Nanobody variants against Mycobacterium tuberculosis MT2650

The target was MT2650, an uncharacterized protein from Mycobacterium tuberculosis.

Target sequence: MYPCERVGLSFTETAPYLFRNTVDLAITPEQLFEVLADPQAWPRWATVITKVTWTSPEPFGAGTTRIVEMRGGIVGDEEFISWEPFTRMAFRFNECSTRAVGAFAEDYRVQAIPGGCRLTWTMAQKLAGPARPALFVFRPLLNLALRRFLRNLRRYTDARFAAAQQS

The site lay across several strands of the target, including Lys51 to Trp54, Ile67 and the acidic Glu69, Asp77 and Glu95. Loops contributed Met1, Arg6 and Thr55 to Pro57, and a helix contributed Pro39 and Gln40. The binder was a nanobody, numbered here sequentially along its chain.

Starting sequence: QLQLVESGGGLVQAGGSMRLSCAASGTASLLFTGWHRQAPGKQRELVARIFKDYIRYDDSVKGRFTISRDNTKNTVYLQMNSLKVEDTAVYYCAAVPDDDDRGSWNHLYWGQGTQVTVSS

The two are predicted to dock like this:
Amino acid sequence: MYPCERVGLSFTETAPYLFRNTVDLAITPEQLFEVLADPQAWPRWATVITKVTWTSPEPFGAGTTRIVEMRGGIVGDEEFISWEPFTRMAFRFNECSTRAVGAFAEDYRVQAIPGGCRLTWTMAQKLAGPARPALFVFRPLLNLALRRFLRNLRRYTDARFAAAQQS
Amino acid sequence: QLQLVESGGGLVQAGGSMRLSCAASGTASLLFTGWHRQAPGKQRELVARIFKDYIRYDDSVKGRFTISRDNTKNTVYLQMNSLKVEDTAVYYCAAVPDDDDRGSWNHLYWGQGTQVTVSS
């Protein structure tokens, strides 16, 4: 594992690479936070993720940690820099299994809307090492993958909360 | 249902060494193991942890403490060298079993804690 720069919330606006995407969901902000806190939910929508392990006790907040395993054997050690039920959560990488990531953060902003909620997902990156030129060229492909993950999230939450109402 | 039992705490003089043990029972494998400590009036803080083959230390203990695991005994150790008065705390073992229970969280389990007191 290699150390990442320990960035704060401002990095989600100032990073060299920013990817910002939205999705409208037919669930409440409270239900969305239930999904975001559920380690078994993450691989179902963000399909690059294979496992999420919380490594800090509840209640969650700034300083809460988790470990995320991804396809290709990539591992991120994440620390929350914001946990505000039910409007926002954000985290950064403290360490990553690849040297290609100099800094990494994500910001999830949730707005209640008629019929559900709107999620704005920002992924912020600072790259390192020889992979920088290749990743710059493939930014549109990465952004397409992030949009697909948000469509997966809508599909997953539609199914999960419809099934939960069938008790 | 994971049970964690810490042992090895006690009184030691500054500059001394001590080894803590945490025996895990109730599961065959652990995804995450770690040591936390809590000094009086302070929040519980991470000291060291193992996730698979990946080890991390808090900056305050780097070079002095060593975390290790014996998979044949399902036991996690914390070797503490060059102890300082500031290391005085209750030390807790923490672990997450390596199972994918669909209806539950990956639950973080804790031991009862063992007191470590470093005298000047």

All structures and effects on binding were computed, not measured. Each candidate carried a swap in the template, meaning the best design so far, and was compared with it. The template changed only when a swap was kept.

The first candidate carried R56K in CDR2. Binder Arg56 had formed a salt bridge with target Asp77 and rested against Glu95, close to the like charge of target Arg6. Predicted binding was essentially unchanged, and the swap was not kept. Lysine reproduced all these relationships, suggesting that either long, positive side chain could serve.

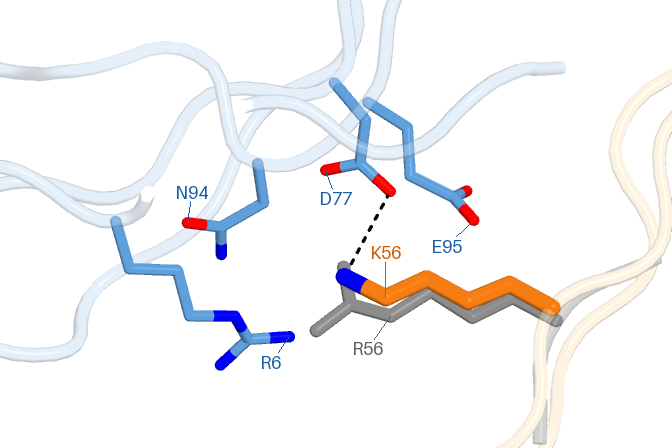
R56K is shown with the old side chain in gray, the new one in orange and target Arg6, Asp77, Asn94 and Glu95 in blue. The close-ups each come from a single predicted structure, whose polar contacts are dashed; the text counts only contacts that most of the models share.

In CDR1, F32T replaced a phenylalanine that had lain against target Thr55. This was predicted to diminish binding greatly. The complex could not be modelled reliably, so no new contacts could be read, but threonine was probably too small to cover the same surface.

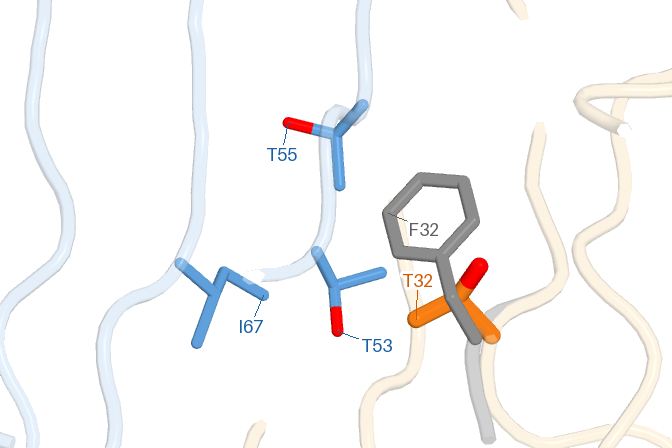
F32T is shown with target Thr53, Thr55 and Ile67.

V96S changed a CDR3 valine that had touched target Thr53. The candidate was expected to be a weaker binder. Its placement on the target was uncertain, though a small, polar serine would plausibly lose the nonpolar contact that valine can make with a threonine methyl group.

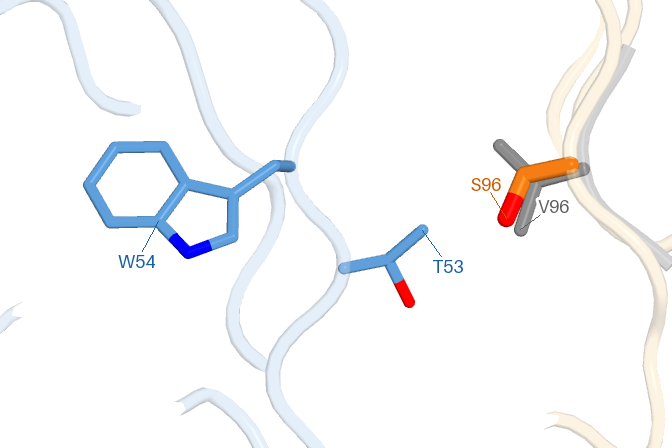
V96S is shown with target Thr53 and Trp54.

Binder Tyr54, in CDR2, had packed against target Met1, and Y54E exchanged it for glutamate. Predicted binding was sharply reduced, and no dependable pose emerged. A carboxylate is a poor partner for methionine, and it may also have been repelled by target Asp77 and Glu95.

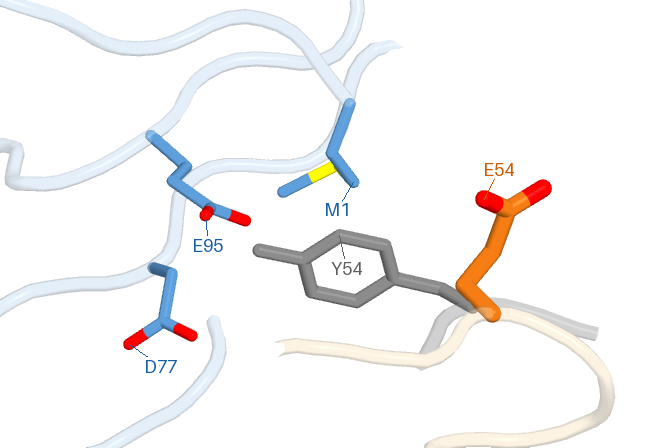
Y54E is shown with target Met1, Asp77 and Glu95.

F32Y added a hydroxyl to the CDR1 ring that contacted target Thr55. The swap was predicted to boost binding, and this candidate became the template. Tyrosine retained target Thr55 and also reached Ile67, while binder Trp105 lost contact with target Asp38. The slightly longer aromatic side chain likely covered this patch more fully.

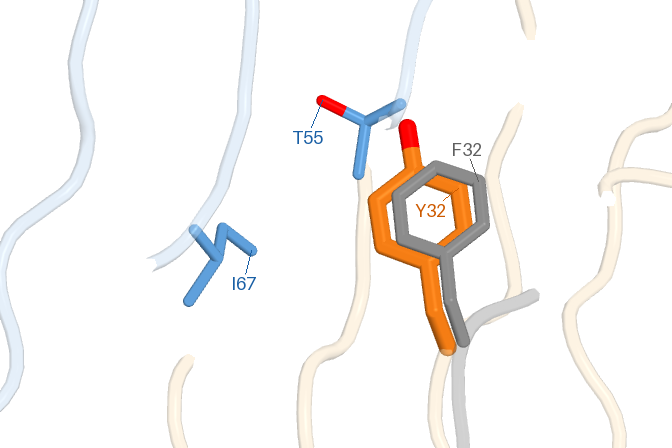
F32Y is shown with target Thr55 and Ile67.

R102D reversed the charge of a CDR3 arginine with no consistent target contact. It was predicted to be slightly deleterious. Aspartate found no steady partner either, but contacts shifted elsewhere, with some gained and others lost, including that of binder Trp110 with target Pro57. The small cost may therefore have been indirect.

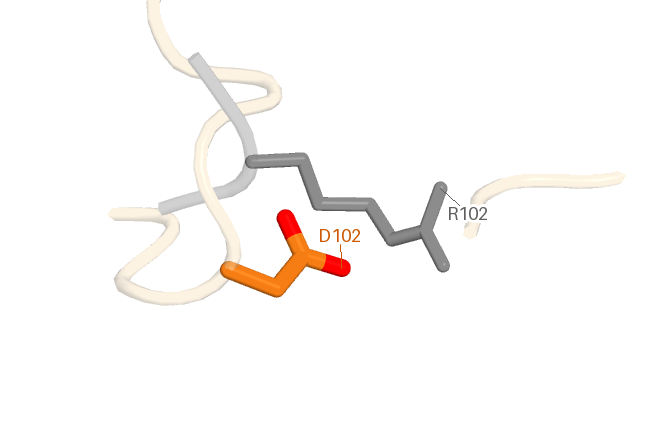
R102D is shown with no target residue close enough to draw.

Next to it, G103S gave a side chain to a glycine that had made a backbone hydrogen bond to target Gln40. The swap was predicted to be neutral and was set aside. Serine only grazed Gln40, while binder Asp100 met target Lys51 and binder Arg56 moved its salt bridge from target Asp77 to Glu95. These changes may have roughly cancelled.

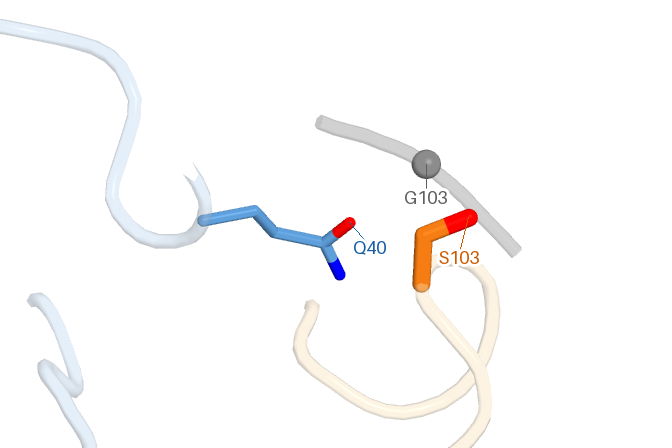
G103S is shown with target Gln40, with the old binder laid onto the new pose.

R56K was then tried in the template containing Tyr32, where the arginine still contacted target Asp77 and Glu95 near Arg6. Predicted binding again stayed about level, so arginine remained. Lysine preserved the salt bridge and packing, supporting the idea that charge and reach mattered more than the guanidinium group itself.

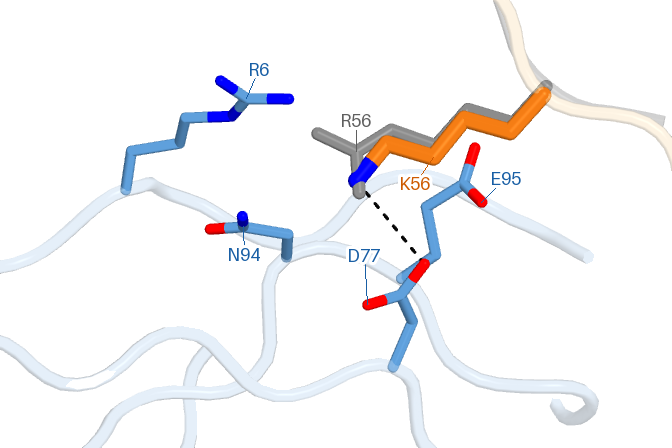
R56K is shown with target Arg6, Asp77, Asn94 and Glu95.

W105I replaced a bulky CDR3 tryptophan that had leaned on target Pro39. The candidate was expected to bind about as well as the template and was not adopted. Isoleucine settled against target Gln40, and binder His36 gained a hydrogen bond to the backbone of target Thr55. The indole ring appeared dispensable, perhaps because the interface could adjust.

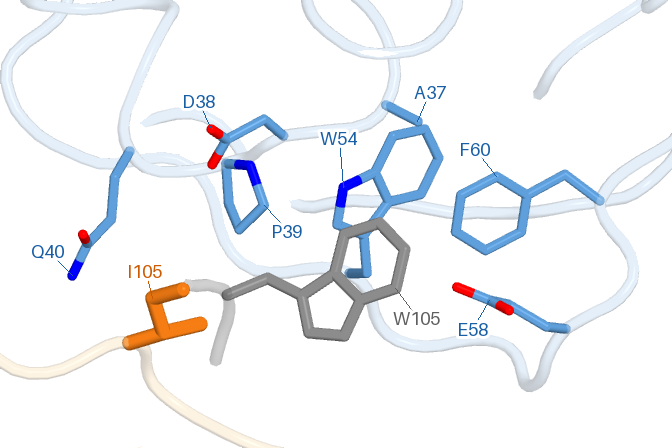
W105I is shown with target residues including Pro39, Gln40 and Trp54.

Y32H put histidine in place of the CDR1 tyrosine that spanned target Thr55 and Ile67. This candidate was expected to be a much weaker binder, and it could not be placed with confidence. Taken with the threonine result, this suggested a need for the larger, more hydrophobic ring shared by phenylalanine and tyrosine.

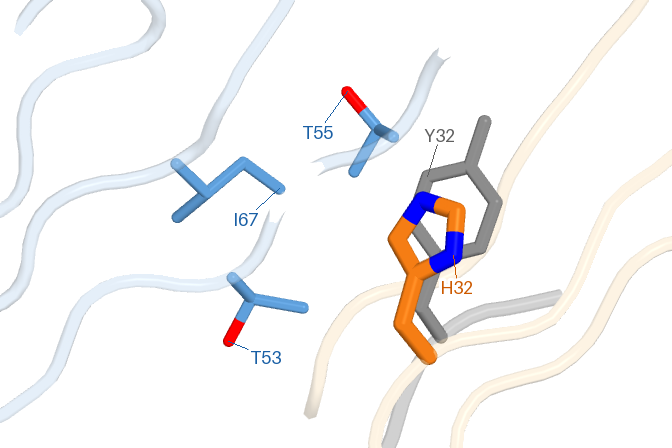
Y32H is shown with target Thr53, Thr55 and Ile67.

Binder Ser104 in CDR3 had only brushed target Asp38, Pro39 and Gln40, and S104T added a methyl group to it. Predicted binding hardly changed, and the template stood. Threonine made a backbone hydrogen bond to target Gln40, and binder Asp99 and Arg102 gained hydrogen bonds too. The contacts did not explain why these additions brought no benefit.

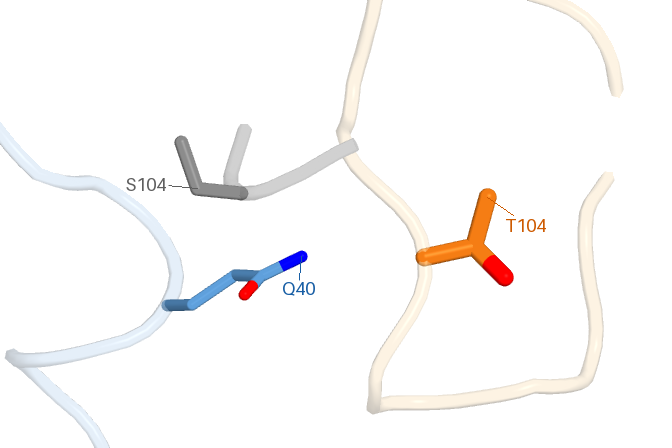
S104T is shown with target Gln40, with the old binder laid onto the new pose.

F51L exchanged a CDR2 phenylalanine, seated on target Ile67 and Glu69, for leucine. The swap was predicted to be strongly deleterious. No trustworthy arrangement of the complex was obtained. Since leucine is also hydrophobic, the ring's size and flat face were probably what suited these strands.

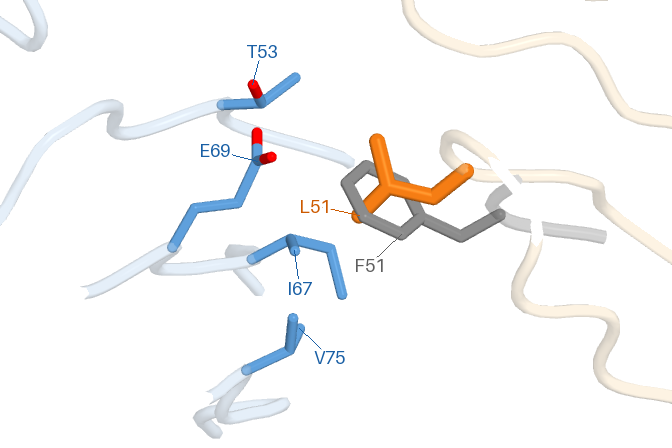
F51L is shown with target Thr53, Ile67, Glu69 and Val75.

N106T altered a CDR3 asparagine that, in this template, touched target Thr53. Predicted binding was reduced. Threonine made only glancing contact with target Gln40, Lys51 and Val52, so its shorter, branched side chain may have been unable to sit as closely.

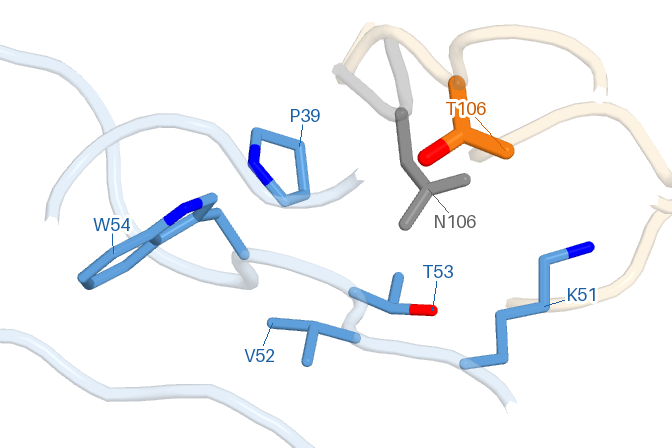
N106T is shown with target Pro39 and Lys51 to Trp54.

In CDR2, K52R replaced a lysine that had formed a salt bridge with target Glu69. Predicted binding was improved, and the swap joined F32Y in the template. Arginine kept the bridge and also packed against Glu69. Its broad guanidinium group likely added enough contact to outweigh a new proximity to positively charged target Lys51.

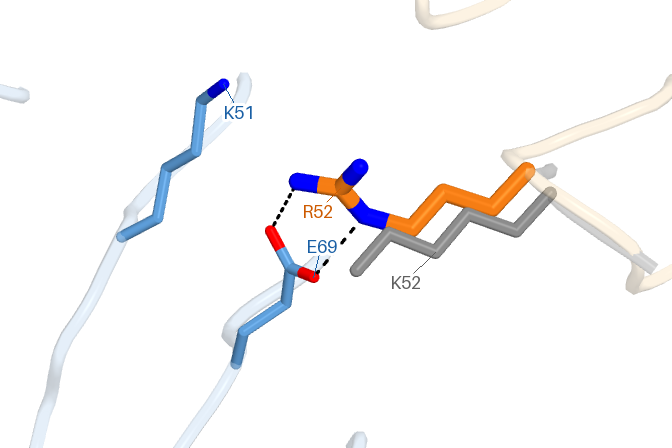
K52R is shown with target Lys51 and Glu69.

N106V revisited the CDR3 asparagine, which now lay against target Pro39 and hydrogen bonded to the backbone of target Val52. The swap was predicted to diminish binding. Valine contacted target Pro39, Thr53 and Trp54, but its side chain could not form that hydrogen bond. Both valine and threonine lack the amide and branch near the backbone, and either feature might have been responsible.

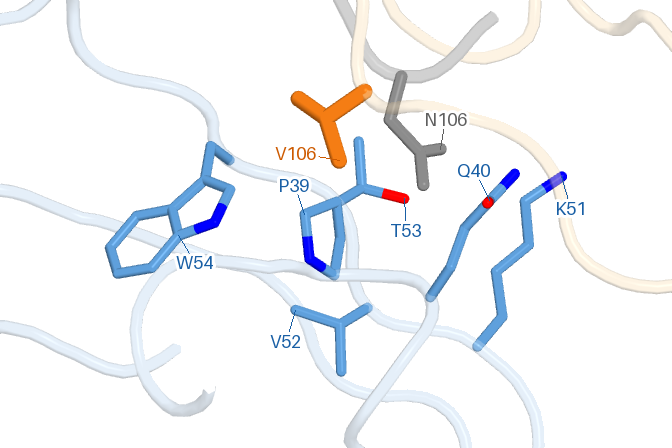
N106V is shown with target Pro39, Gln40 and Lys51 to Trp54.

R49H changed a CDR2 arginine that had made salt bridges with target Asp77 and Glu95. It was predicted to be beneficial and was carried forward. Histidine only skimmed target Ile67 and Asp77, while binder Arg56 gained packing against Asp77. The contacts did not fully explain the gain, although removing one of two arginines sharing an acidic patch may have eased crowding or repulsion.

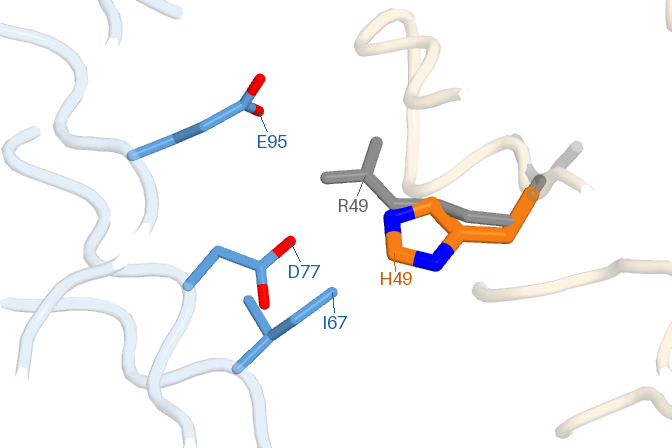
R49H is shown with target Ile67, Asp77 and Glu95.

Y54I put isoleucine in place of the CDR2 tyrosine resting on target Met1. The result was expected to be a weaker binder. Isoleucine still reached Met1, but CDR3 contacts rearranged, with binder Asn106 leaving target Pro39. Alongside the larger penalty for glutamate, this suggested that a nonpolar side chain supplied only part of what the aromatic ring offered.

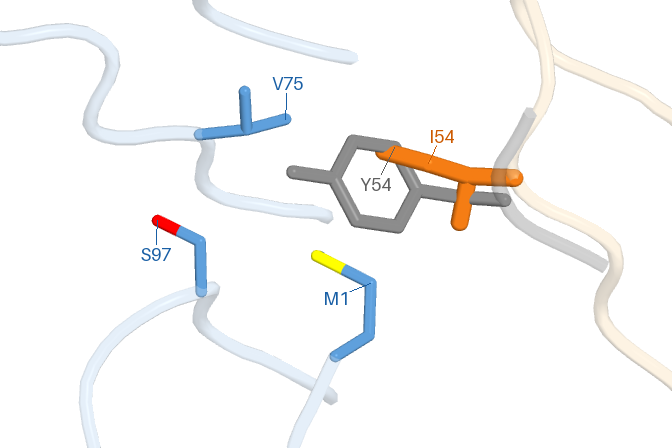
Y54I is shown with target Met1, Val75 and Ser97.

R52K restored lysine where the CDR2 arginine had both packed against target Glu69 and paired with its charge. Predicted binding was reduced. The salt bridge survived without the packing, and binder Leu31 and Phe51 lost contact with target Lys51 and Thr53, respectively. This mirrored the forward swap and suggested that arginine contributed shape as well as charge.

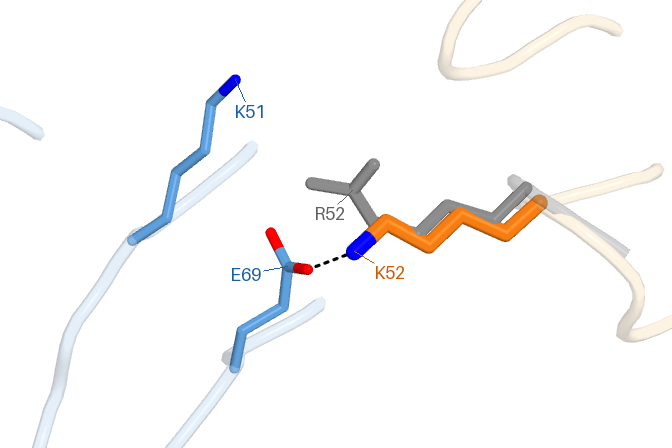
R52K is shown with target Lys51 and Glu69.

R56H shortened the CDR2 side chain that had bridged to target Asp77 and lain against both Asp77 and Glu95. The swap was predicted to be deleterious. Histidine lost the salt bridge and scarcely reached target Glu95. Unlike lysine or arginine, it probably lacked the length and steady positive charge for this patch.

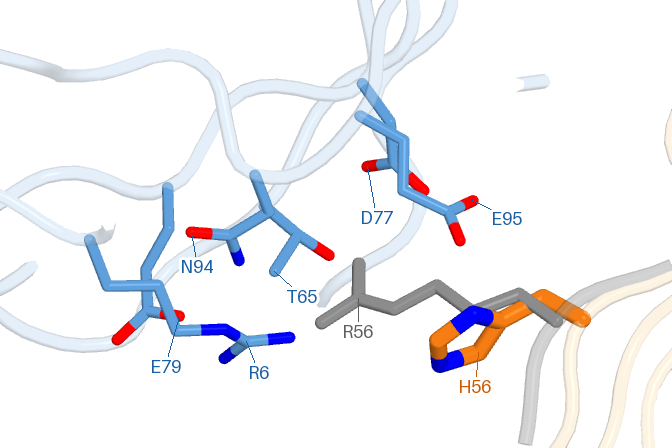
R56H is shown with target residues including Arg6, Asp77 and Glu95.

The best design overall carried F32Y+R49H+K52R. It was expected to be a much stronger binder than the start, and its interface was modelled with moderate confidence.

Final sequence: QLQLVESGGGLVQAGGSMRLSCAASGTASLLYTGWHRQAPGKQRELVAHIFRDYIRYDDSVKGRFTISRDNTKNTVYLQMNSLKVEDTAVYYCAAVPDDDDRGSWNHLYWGQGTQVTVSS

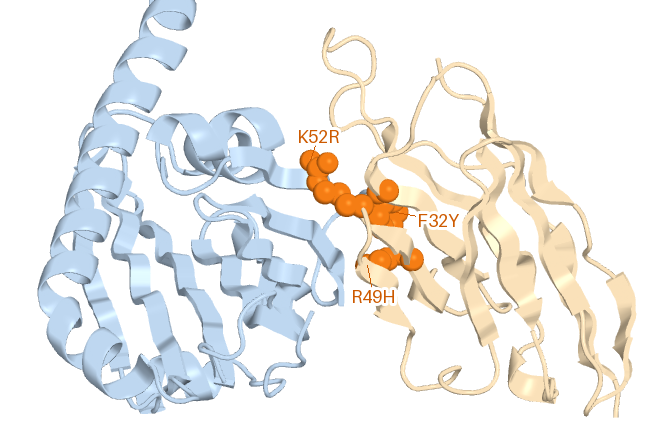
The final complex is shown with the target in pale blue, the binder in pale orange and the side chains changed by F32Y+R49H+K52R as orange spheres.

For this target, the predictions favored a binder with aromatic rings in CDR1 and CDR2. Position 32 did best with tyrosine over target Thr55 and Ile67, followed by phenylalanine, with threonine and histidine far behind. Binder Phe51, over target Thr53, Ile67 and Glu69, was strongly preferred to leucine. Binder Tyr54, on target Met1, was preferred to isoleucine and especially to glutamate.

The predictions also favored well-placed positive charges: arginine over lysine at binder position 52, facing target Glu69, and either of them over histidine at position 56, facing target Asp77. More salt bridges were not always better, since histidine outranked arginine at binder position 49. In CDR3, the predictions favored keeping Val96 against target Thr53 and Asn106 near target Pro39, while binder positions 103 to 105 tolerated the swaps tried. The CDR3 choices to avoid were serine at 96, threonine or valine at 106 and, more mildly, aspartate at 102.